# Fitting a minibinder to a DUF4747 family protein

An exposed strand edge beside a greasy surface poses a double chemical problem: backbone groups need hydrogen-bond partners, while nonpolar side chains need cover. This site on a DUF4747 family protein from Weeksellaceae had both features, and a 66-residue minibinder met them with its first helix and fourth strand.

Target sequence: MKSKEIKIQFATFFKILYKSAAENSDDVEGKEIPFYEIDTIIEYIISLSRKKRFYDLKSDKFCFLDENTKIENNIISGYFKSARNEFRPNIINKNTGEERKNPKTKLDGEIEKTHFVIKIDKSANEVYIFLETNFYGISILNITNYLNKFSKIYAAKNNLSTAYSLKHSIVGINNFKTELERLYRTKVAEIYYDKQILGNDFLNLTNRLLPVKEDVILTVKAEKGMDIQNLAIKAYDLLESKNIDNGISRVRIKGEDGNGNDTTLDTGIMARKESIVASLDDETGEFNSQELIQHIVNIANAF

Starting binder: MEAEVEKINDSDLADDVIKLVIFTLKLFVDPDEKVKLVQYYDPDDNTYYVYVDFSSGSKYIFIRPV

This is the structural model for those sequences.
């Protein structure tokens, strides 16, 4: 039985809210919130007939969420199917070298599966996705656009606001300071304070600022077009110093990488195994989907 | 650090949020730095904003929802 190693991409889903659907997104920087309702949207999508789940991609390609997607509490697991139609080169036999015409029609394509796990983590204020890296399948951007379309269809049918855009952010899993120093722009820092510092003689803050069960978060944003990288580096250095007088327990950073992609860095995320090994089916050469998904679930549970 | 503070929409948690921001700034800022803080409470989102201008030219916005 053969096996292969694959890499897992880590990302988050969030919405950018606008004041109204009539306002142009170019004019106002919207409020960002995690896409917590993703389970409701997934449930809606899989309730549709297969053809109604189809989504056209560029270059004669289409995809859809598989109907056997599983939702268990805060964990969603499954795969997208995609196919490229209008691609039918001749088939050649390895033993004989003889070519024959591909029996596919122009509407036929070979199914490619792209496996994922989604974790709704309200304690981290994030919705994570752990995505198989499959060059022949679909990308995080394809999934983001897919979910954006269907979430707006759902919202319209239920008289909910459609004044938002769904986006994703790539989660950094390497050395925090190294990745922070490589960012093109550092836009937001979230500084987590240990509850103990807020309740001691130093600050004496009112109970309305002291959450019962979570660290206190102070968010720092750069003004538009500016950068808070120096503050972010200093916050990380203070966290690493373990000086009890600073009370910092965690630092999260949101910014842009060198390609303009949204990126999230989090000191609460230890270096994670980004690759897994799964078995291949002897007849089809495809991954065993159940095994692959289970390995990704194990990553998500340990995250 | 020397801090000058101005409040806009002086809500009942403003002093505590300003305390938290000043505590945070004291962790990062050189002792010679002068800062101006303008605190604003937005009742629409129940959020405290503190705009901070450094004499060195840096400008930050601290955000604390309640």
């Amino acid at each position: 039985m053969k096996s292969k190693e694959i890499k897992i991409q880590f990302a988050t889903f969030f919405k950018i809210l606008y004041k109204s659907a009539a306002e142009n997104s170019d004019d106002v920087e919207g409020k960002e919130i995690p896409f917590y309702e993703i389970d409701t949207i997934i449930e809606y999508i899989i309730s549709l007939s297969r053809k109604k789940r189809f989504y056209d991609l560029k270059s004669d390609k289409f995809c859809f969420l598989d109907e056997n997607t599983k939702i268990e509490n805060n964990i969603i697991s499954g795969y997208f199917k995609s196919a490229r139609n209008e691609f039918r080169p001749n088939i050649i036999n390895k033993n004989t070298g003889e070519e024959r015409k591909n029996p596919k029609t122009k509407l036929d394509g070979e199914i490619e599966k792209t496996h994922f796990v989604i974790k709704i983590d309200k304690s981290a204020n994030e919705v994570y996705i752990f995505l198989e890296t499959n060059f022949y399948g679909i990308s995080i951007l394809n999934i983001t656009n897919y979910l954006n379309k269907f979430s707006k269809i759902y919202a319209a049918k239920n008289n909910l606001s459609t004044a938002y855009s769904l986006k994703h952010s790539i989660v950094g899993i390497n050395n925090f300071k190294t990745e922070l120093e490589r960012l093109y722009r550092t836009k937001v820092a979230e500084i987590y304070y240990d509850k103990q510092i807020l309740g001691n003689d130093f600050l004496n803050l009112t109970n309305r600022l002291l959450p019962v069960k979570e660290d206190v978060i102070l968010t720092v944003k750069a003004e538009k077009g500016m950068d808070i990288q120096n503050l972010a580096i200093k916050a990380y250095d203070l966290l690493e110093s373990k000086n009890i007088d600073n009370g910092i327990s965690r630092v999260r950073i949101k910014g842009e990488d060198g390609n303009g992609n949204d990126t999230t860095l989090d000191t609460g995320i230890m270096a994670r195994k980004e690759s897994i090994v799964a078995s291949l089916d002897d007849e089809t050469g495809e991954f065993n989907s159940q095994e692959l998904i289970q390995h990704i679930v194990n990553i998500a549970n340990a995250f | 650090m020397e801090a000058e503070v101005e409040k806009i929409n002086d809500s009942d948690l403003a002093d505590d949020v300003i305390k938290l921001v000043i505590f945070t700034l004291k962790l990062f800022v050189d002792p010679d730095e002068k800062v101006k803080l303008v605190q604003y409470y937005d009742p629409d989102d129940n959020t405290y904003y503190v705009y901070v201008d450094f004499s060195s030219g840096s400008k930050y916005i601290f955000i604390r929802p309640v």

All structures and binding outcomes here were predicted by a model, not measured. Each design was made from the parent, the best design up to that point. Residues numbered up to 66 are the binder's, and all higher numbers are the target's.

## The helix and the neighboring strand

The first design combined D12M, at a loop residue that grazed R208, with F23Y, at a helix residue that rested against Y193. It came out ahead in the prediction and became the parent. M12 made no lasting contact, whereas Y23 kept Y193, reached L198 and F202, and hydrogen-bonded to the backbone of D245 and N246. Tyrosine plausibly suited a nonpolar patch bordered by backbone groups, although its effect was not separated from that of D12M.

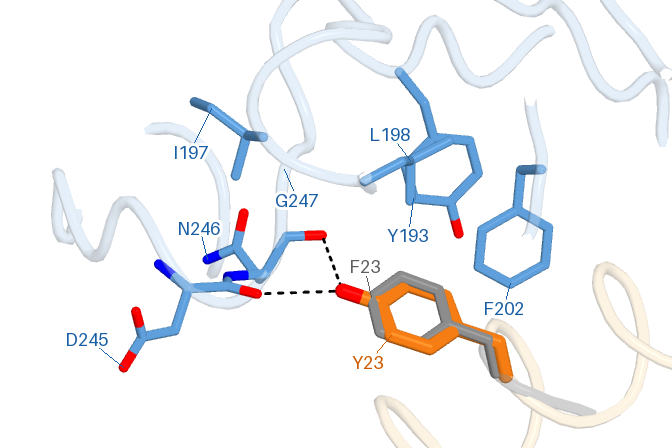
F23Y beside target Y193, L198, F202, D245 and N246, with the old side chain gray, the new one orange and target residues blue. Dashes in these pictures mark polar contacts in a single prediction; only those that persist from model to model count as bonds in the text.

Next came D16P and K26R, both in the helix. D16 had hydrogen-bonded to N204 and touched L205, while K26 had no regular partner. By the model, this design was far less likely to bind. It could not be placed reliably on the target, so no contacts were available to explain the loss or assign it to either mutation.

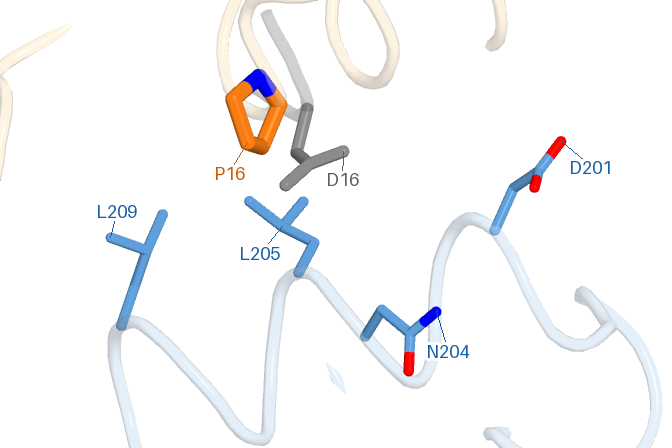
D16P near target D201, N204, L205 and L209.

On the strand, I61V was paired with R64L. I61 had shared a backbone hydrogen bond with K221 and touched E223, and R64 had bonded to the backbone of L205 and I217. The prediction was essentially unchanged, and the parent stayed. V61 kept the backbone bond, which requires no particular side chain, and leaned on K221. L64 only brushed the target, and new contacts, including V66 with L209, may have offset those lost.

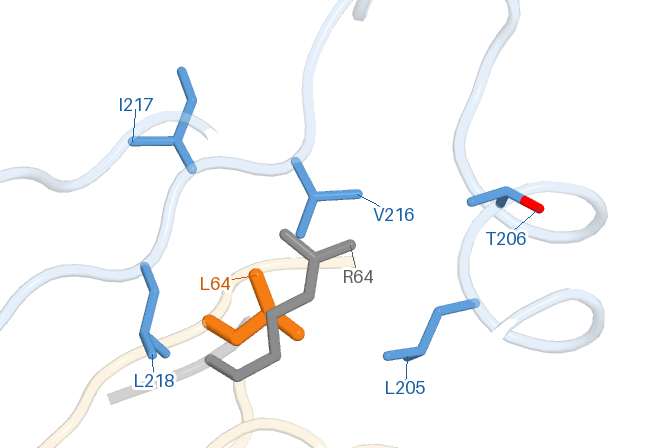
R64L beside target L205, V216, I217 and L218.

D16Q and L27F altered the aspartate bonded to N204 and a helix leucine lying against L238 and N246. The pair came out behind in the prediction. F27 touched the same residues as the leucine, while Q16 kept L205 but lost the hydrogen bond. Binder R64 also lost its bond to I217. Either the missing bonds or the bulkier ring could have been responsible.

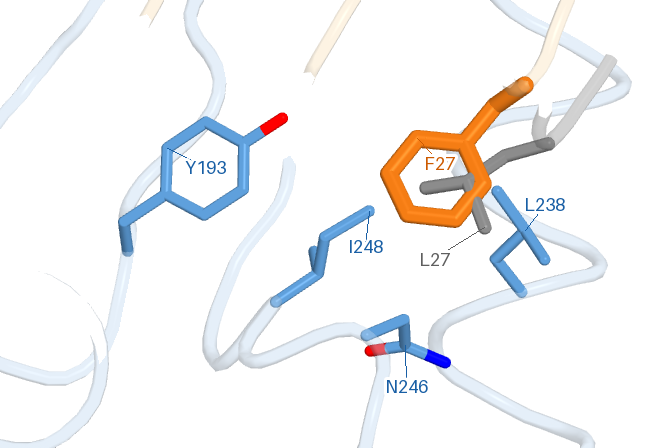
L27F among target Y193, L238, N246 and I248.

L27K and F28K changed that same leucine and its neighbor, whose ring sat among I191, L231, K234, A235, L238 and I248. Binding became far less likely, by the model, and no dependable arrangement emerged. Burying charges against this largely nonpolar patch would probably have stripped them of water with little in return.

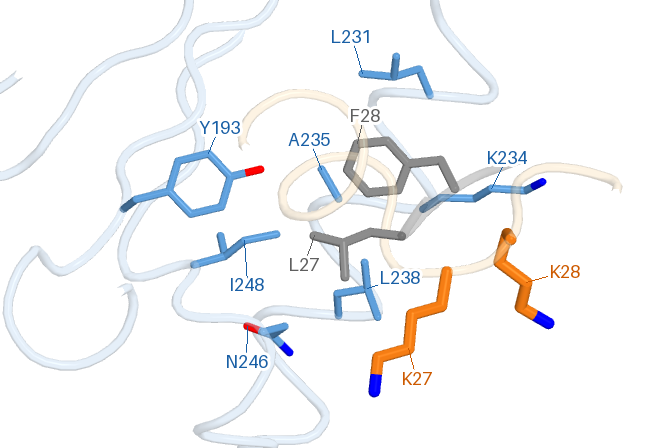
L27K and F28K laid onto the parent's pose, near target L231, K234, A235, L238 and N246.

## Around the target's strand edge

V21A and F62Y changed two residues that converged on L218, one from the helix and one from the strand. F62 also touched V220. This design fell far behind the parent in the prediction. Y62 lay along L218, T219 and V220, but A21 made no steady contact, and binder L20 lost L218 too. Thinner cover over L218, a hydroxyl in greasy surroundings, or both may have been the cost.

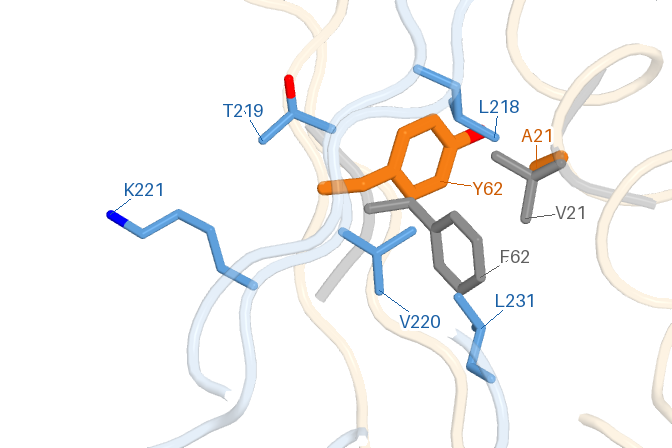
F62Y and V21A around target L218, T219 and V220.

F62Y appeared again with I61F, which replaced the isoleucine paired with K221. The model judged this design much less likely to bind. F61 touched V220 and lost the backbone bond to K221, while Y62 bonded to T219, the partner of I63 in the parent. This suggested that the strand pairing had shifted, and binder L20 and V21 both lost L218.

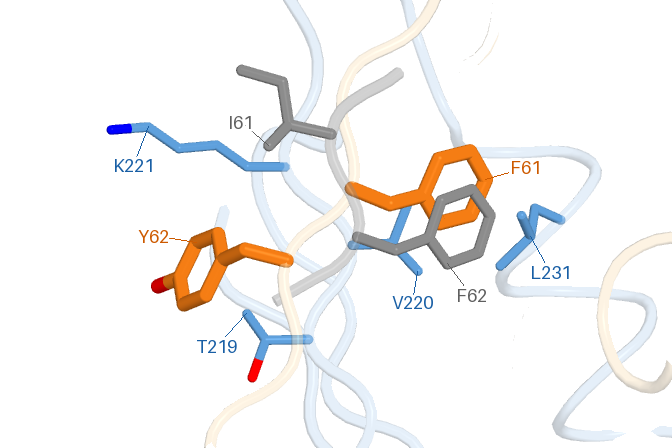
F62Y and I61F near target T219, V220 and K221, with the old binder laid onto the new pose.

Y23K and Y60V replaced two tyrosines: one beside Y193, L198 and F202, the other against V220, I228 and L231. In the prediction, the result came out behind. K23 still touched Y193 and bonded to the D245 backbone, but gave up L198 and F202, while V60 reached only M226. Lost nonpolar contact was a likely cause, though this design alone could not show which position mattered.

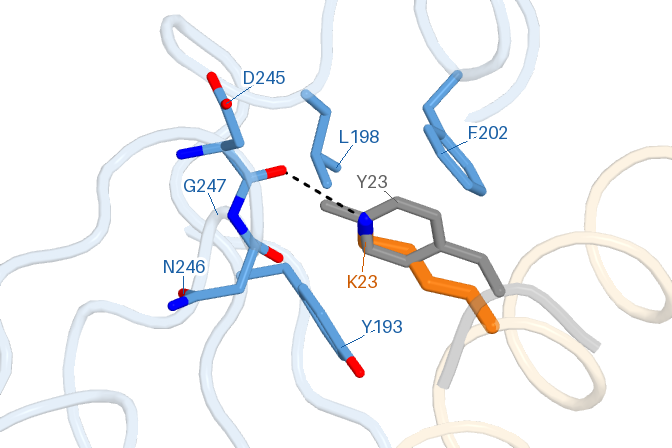
Y23K beside target Y193, L198, F202, D245 and N246.

F62M came with I63H. F62 had covered L218 and V220, while I63 had paired its backbone with T219 and touched K221. The design was far less likely to bind, by the model, which found no trustworthy placement. Phenylalanine and isoleucine both favor strands, so replacing them may have loosened the pairing as well as the packing.

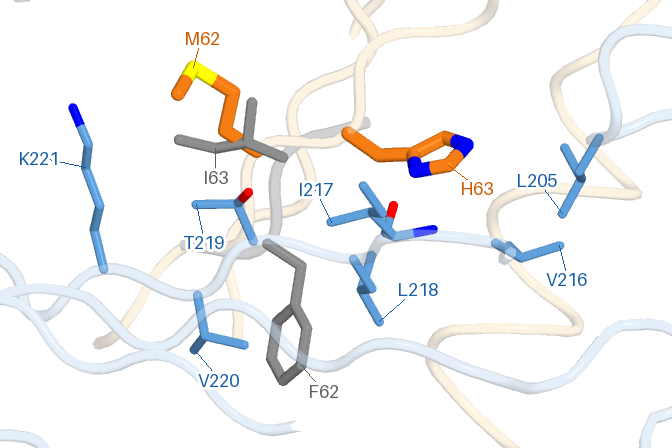
F62M and I63H laid onto the parent's pose, along target L218, T219, V220 and K221.

## Along the helix face

L13F and V21A changed helix residues that touched N204 and L218, respectively. The prediction put this design far behind. F13 met R208 and L209 instead, and positions 20 and 21 both lost L218. The same loss had accompanied the earlier V21A design, hinting that alanine supported this region poorly, although it was never tested alone.

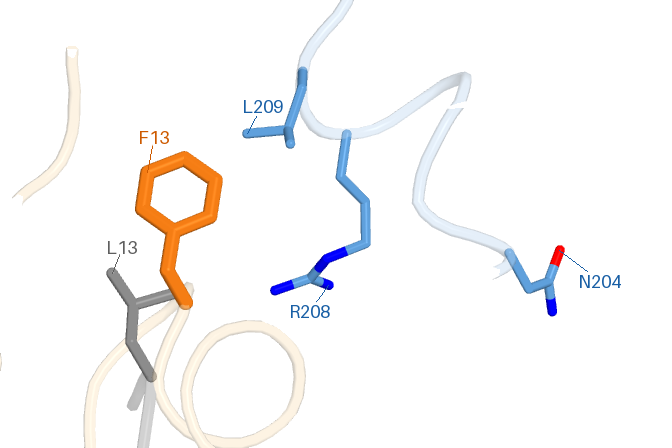
L13F near target N204, R208 and L209.

L27Q, at the leucine against L238 and N246, was combined with I61V, at the strand residue paired with K221. Predicted binding became much less likely, and the binder's position was left uncertain. Because I61V had been tolerated earlier, suspicion fell on glutamine, a polar replacement beside the nonpolar L238.

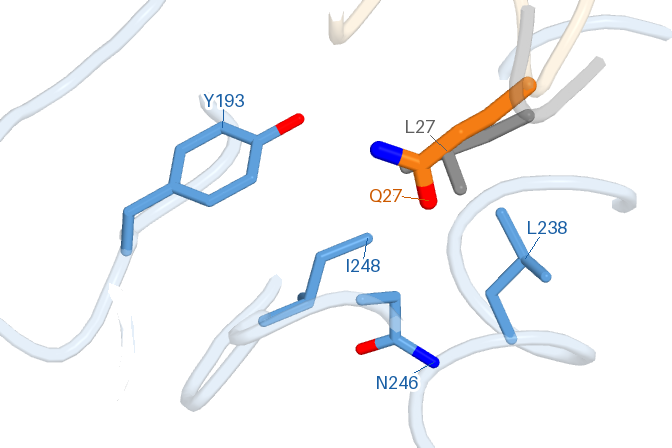
L27Q among target Y193, L238, N246 and I248.

The parent, still carrying only D12M and F23Y, then received F28L and R64L. F28 had occupied the patch around L231 and A235, and R64 had bonded to target backbone. This design came out ahead in the prediction and became the new parent. L28 touched just L231, K234 and A235, L64 skimmed the surface, and V66 gained L209. These mostly reduced contacts did not explain the gain. Since R64L had appeared in a neutral design, an easier fit for leucine at 28 was plausible but unproven.

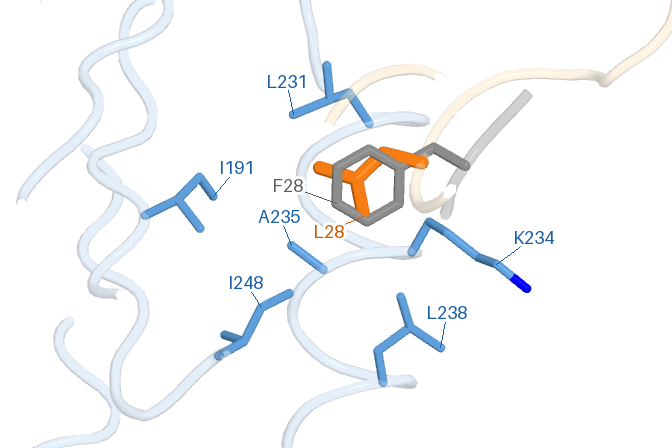
F28L among target I191, L231, K234, A235, L238 and I248.

## The surface spanning V220 and L231

L28Y and F62E replaced the new leucine beside L231 and the ring covering L218 and V220. By the model, the design was far less likely to bind than its parent, and it had no convincing position on the target. A carboxylate facing nonpolar side chains was probably costly, and tyrosine may have been too large or polar at 28.

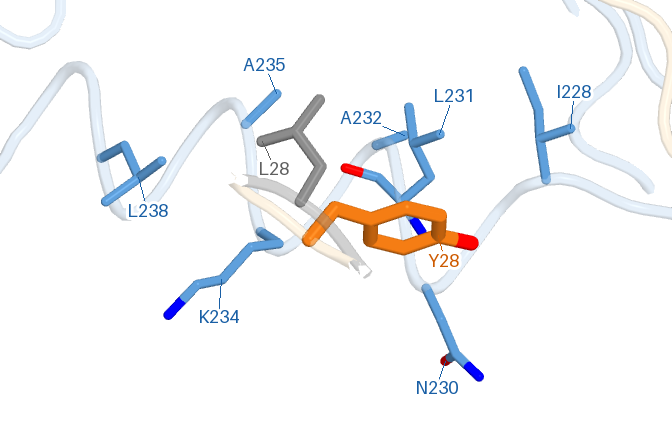
L28Y laid onto the parent's pose, near target L231, K234, A235 and L238.

Y60V and I61V shortened the tyrosine touching V220, I228 and L231 and the isoleucine paired with K221. The design came out about level in the prediction and was not carried forward. V60 retained only V220, while V61 preserved the backbone bond. The ring at 60 thus seemed dispensable, pointing to Y23K as the earlier liability, though the parents differed.

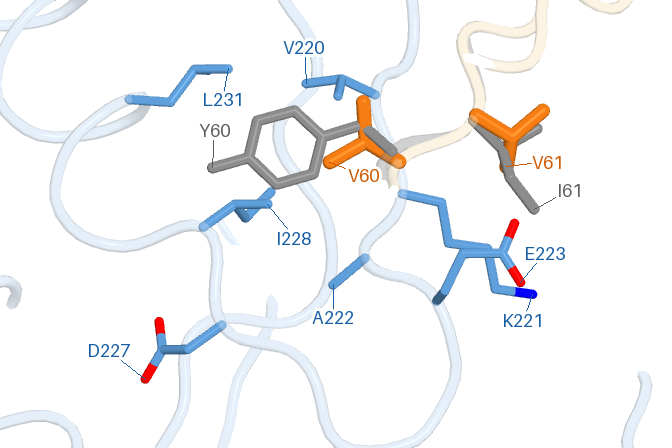
Y60V and I61V near target V220, K221, E223, I228 and L231.

D16P and S58L changed an aspartate now resting against N204 and L205 and a serine that grazed M226. The modelled likelihood of binding hardly moved, so the parent was kept. P16 retained L205, and L58 settled against M226. Proline often disturbs helices, yet it was tolerated here, so its earlier result may have reflected K26R or the different sequence context.

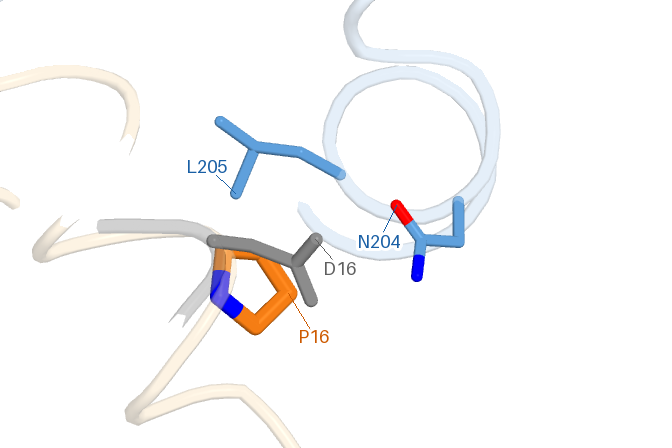
D16P beside target N204 and L205.

## The whole interface

The best design carried D12M, F23Y, F28L and R64L. It came out far ahead of the start in the prediction, with a confidently modelled interface.

Final binder: MEAEVEKINDSMLADDVIKLVIYTLKLLVDPDEKVKLVQYYDPDDNTYYVYVDFSSGSKYIFILPV

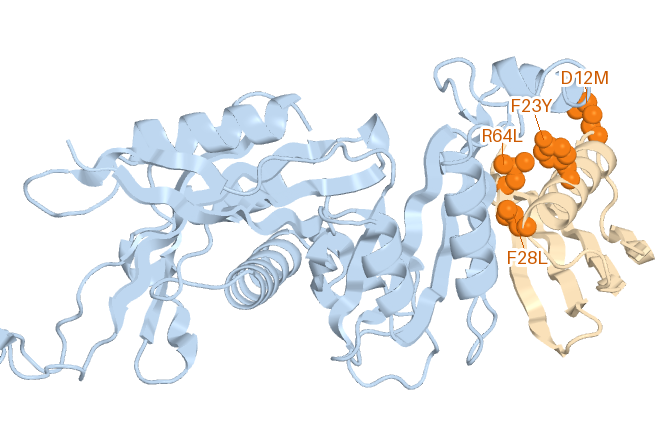
The final complex, with the target pale blue, the binder pale orange and the side chains of D12M, F23Y, F28L and R64L as orange spheres.

On the binder's helix, the predictions favored a largely nonpolar face with well-placed hydroxyls. L20 covered Y193, F202, L205 and L218, Y23 combined ring contacts with a bond to the N246 backbone, and T24 bonded to Y193. Leucines at 27 and 28 met the patch from L231 to L238. Positions 20 and 24 were never varied, so their roles rested on contacts alone.

On the strand, the predictions favored backbone pairing of binder residues 59, 61 and 63 with target E223, K221 and T219. Isoleucine or valine suited 61, with phenylalanine at 62 over L218 and V220 and isoleucine at 63, while 60 and 64 were more forgiving. The changes to avoid, all judged from paired mutations, were lysine at 23, charged or polar residues at 27 and 28, alanine at 21, a bulky ring at 61, and tyrosine, methionine or glutamate at 62.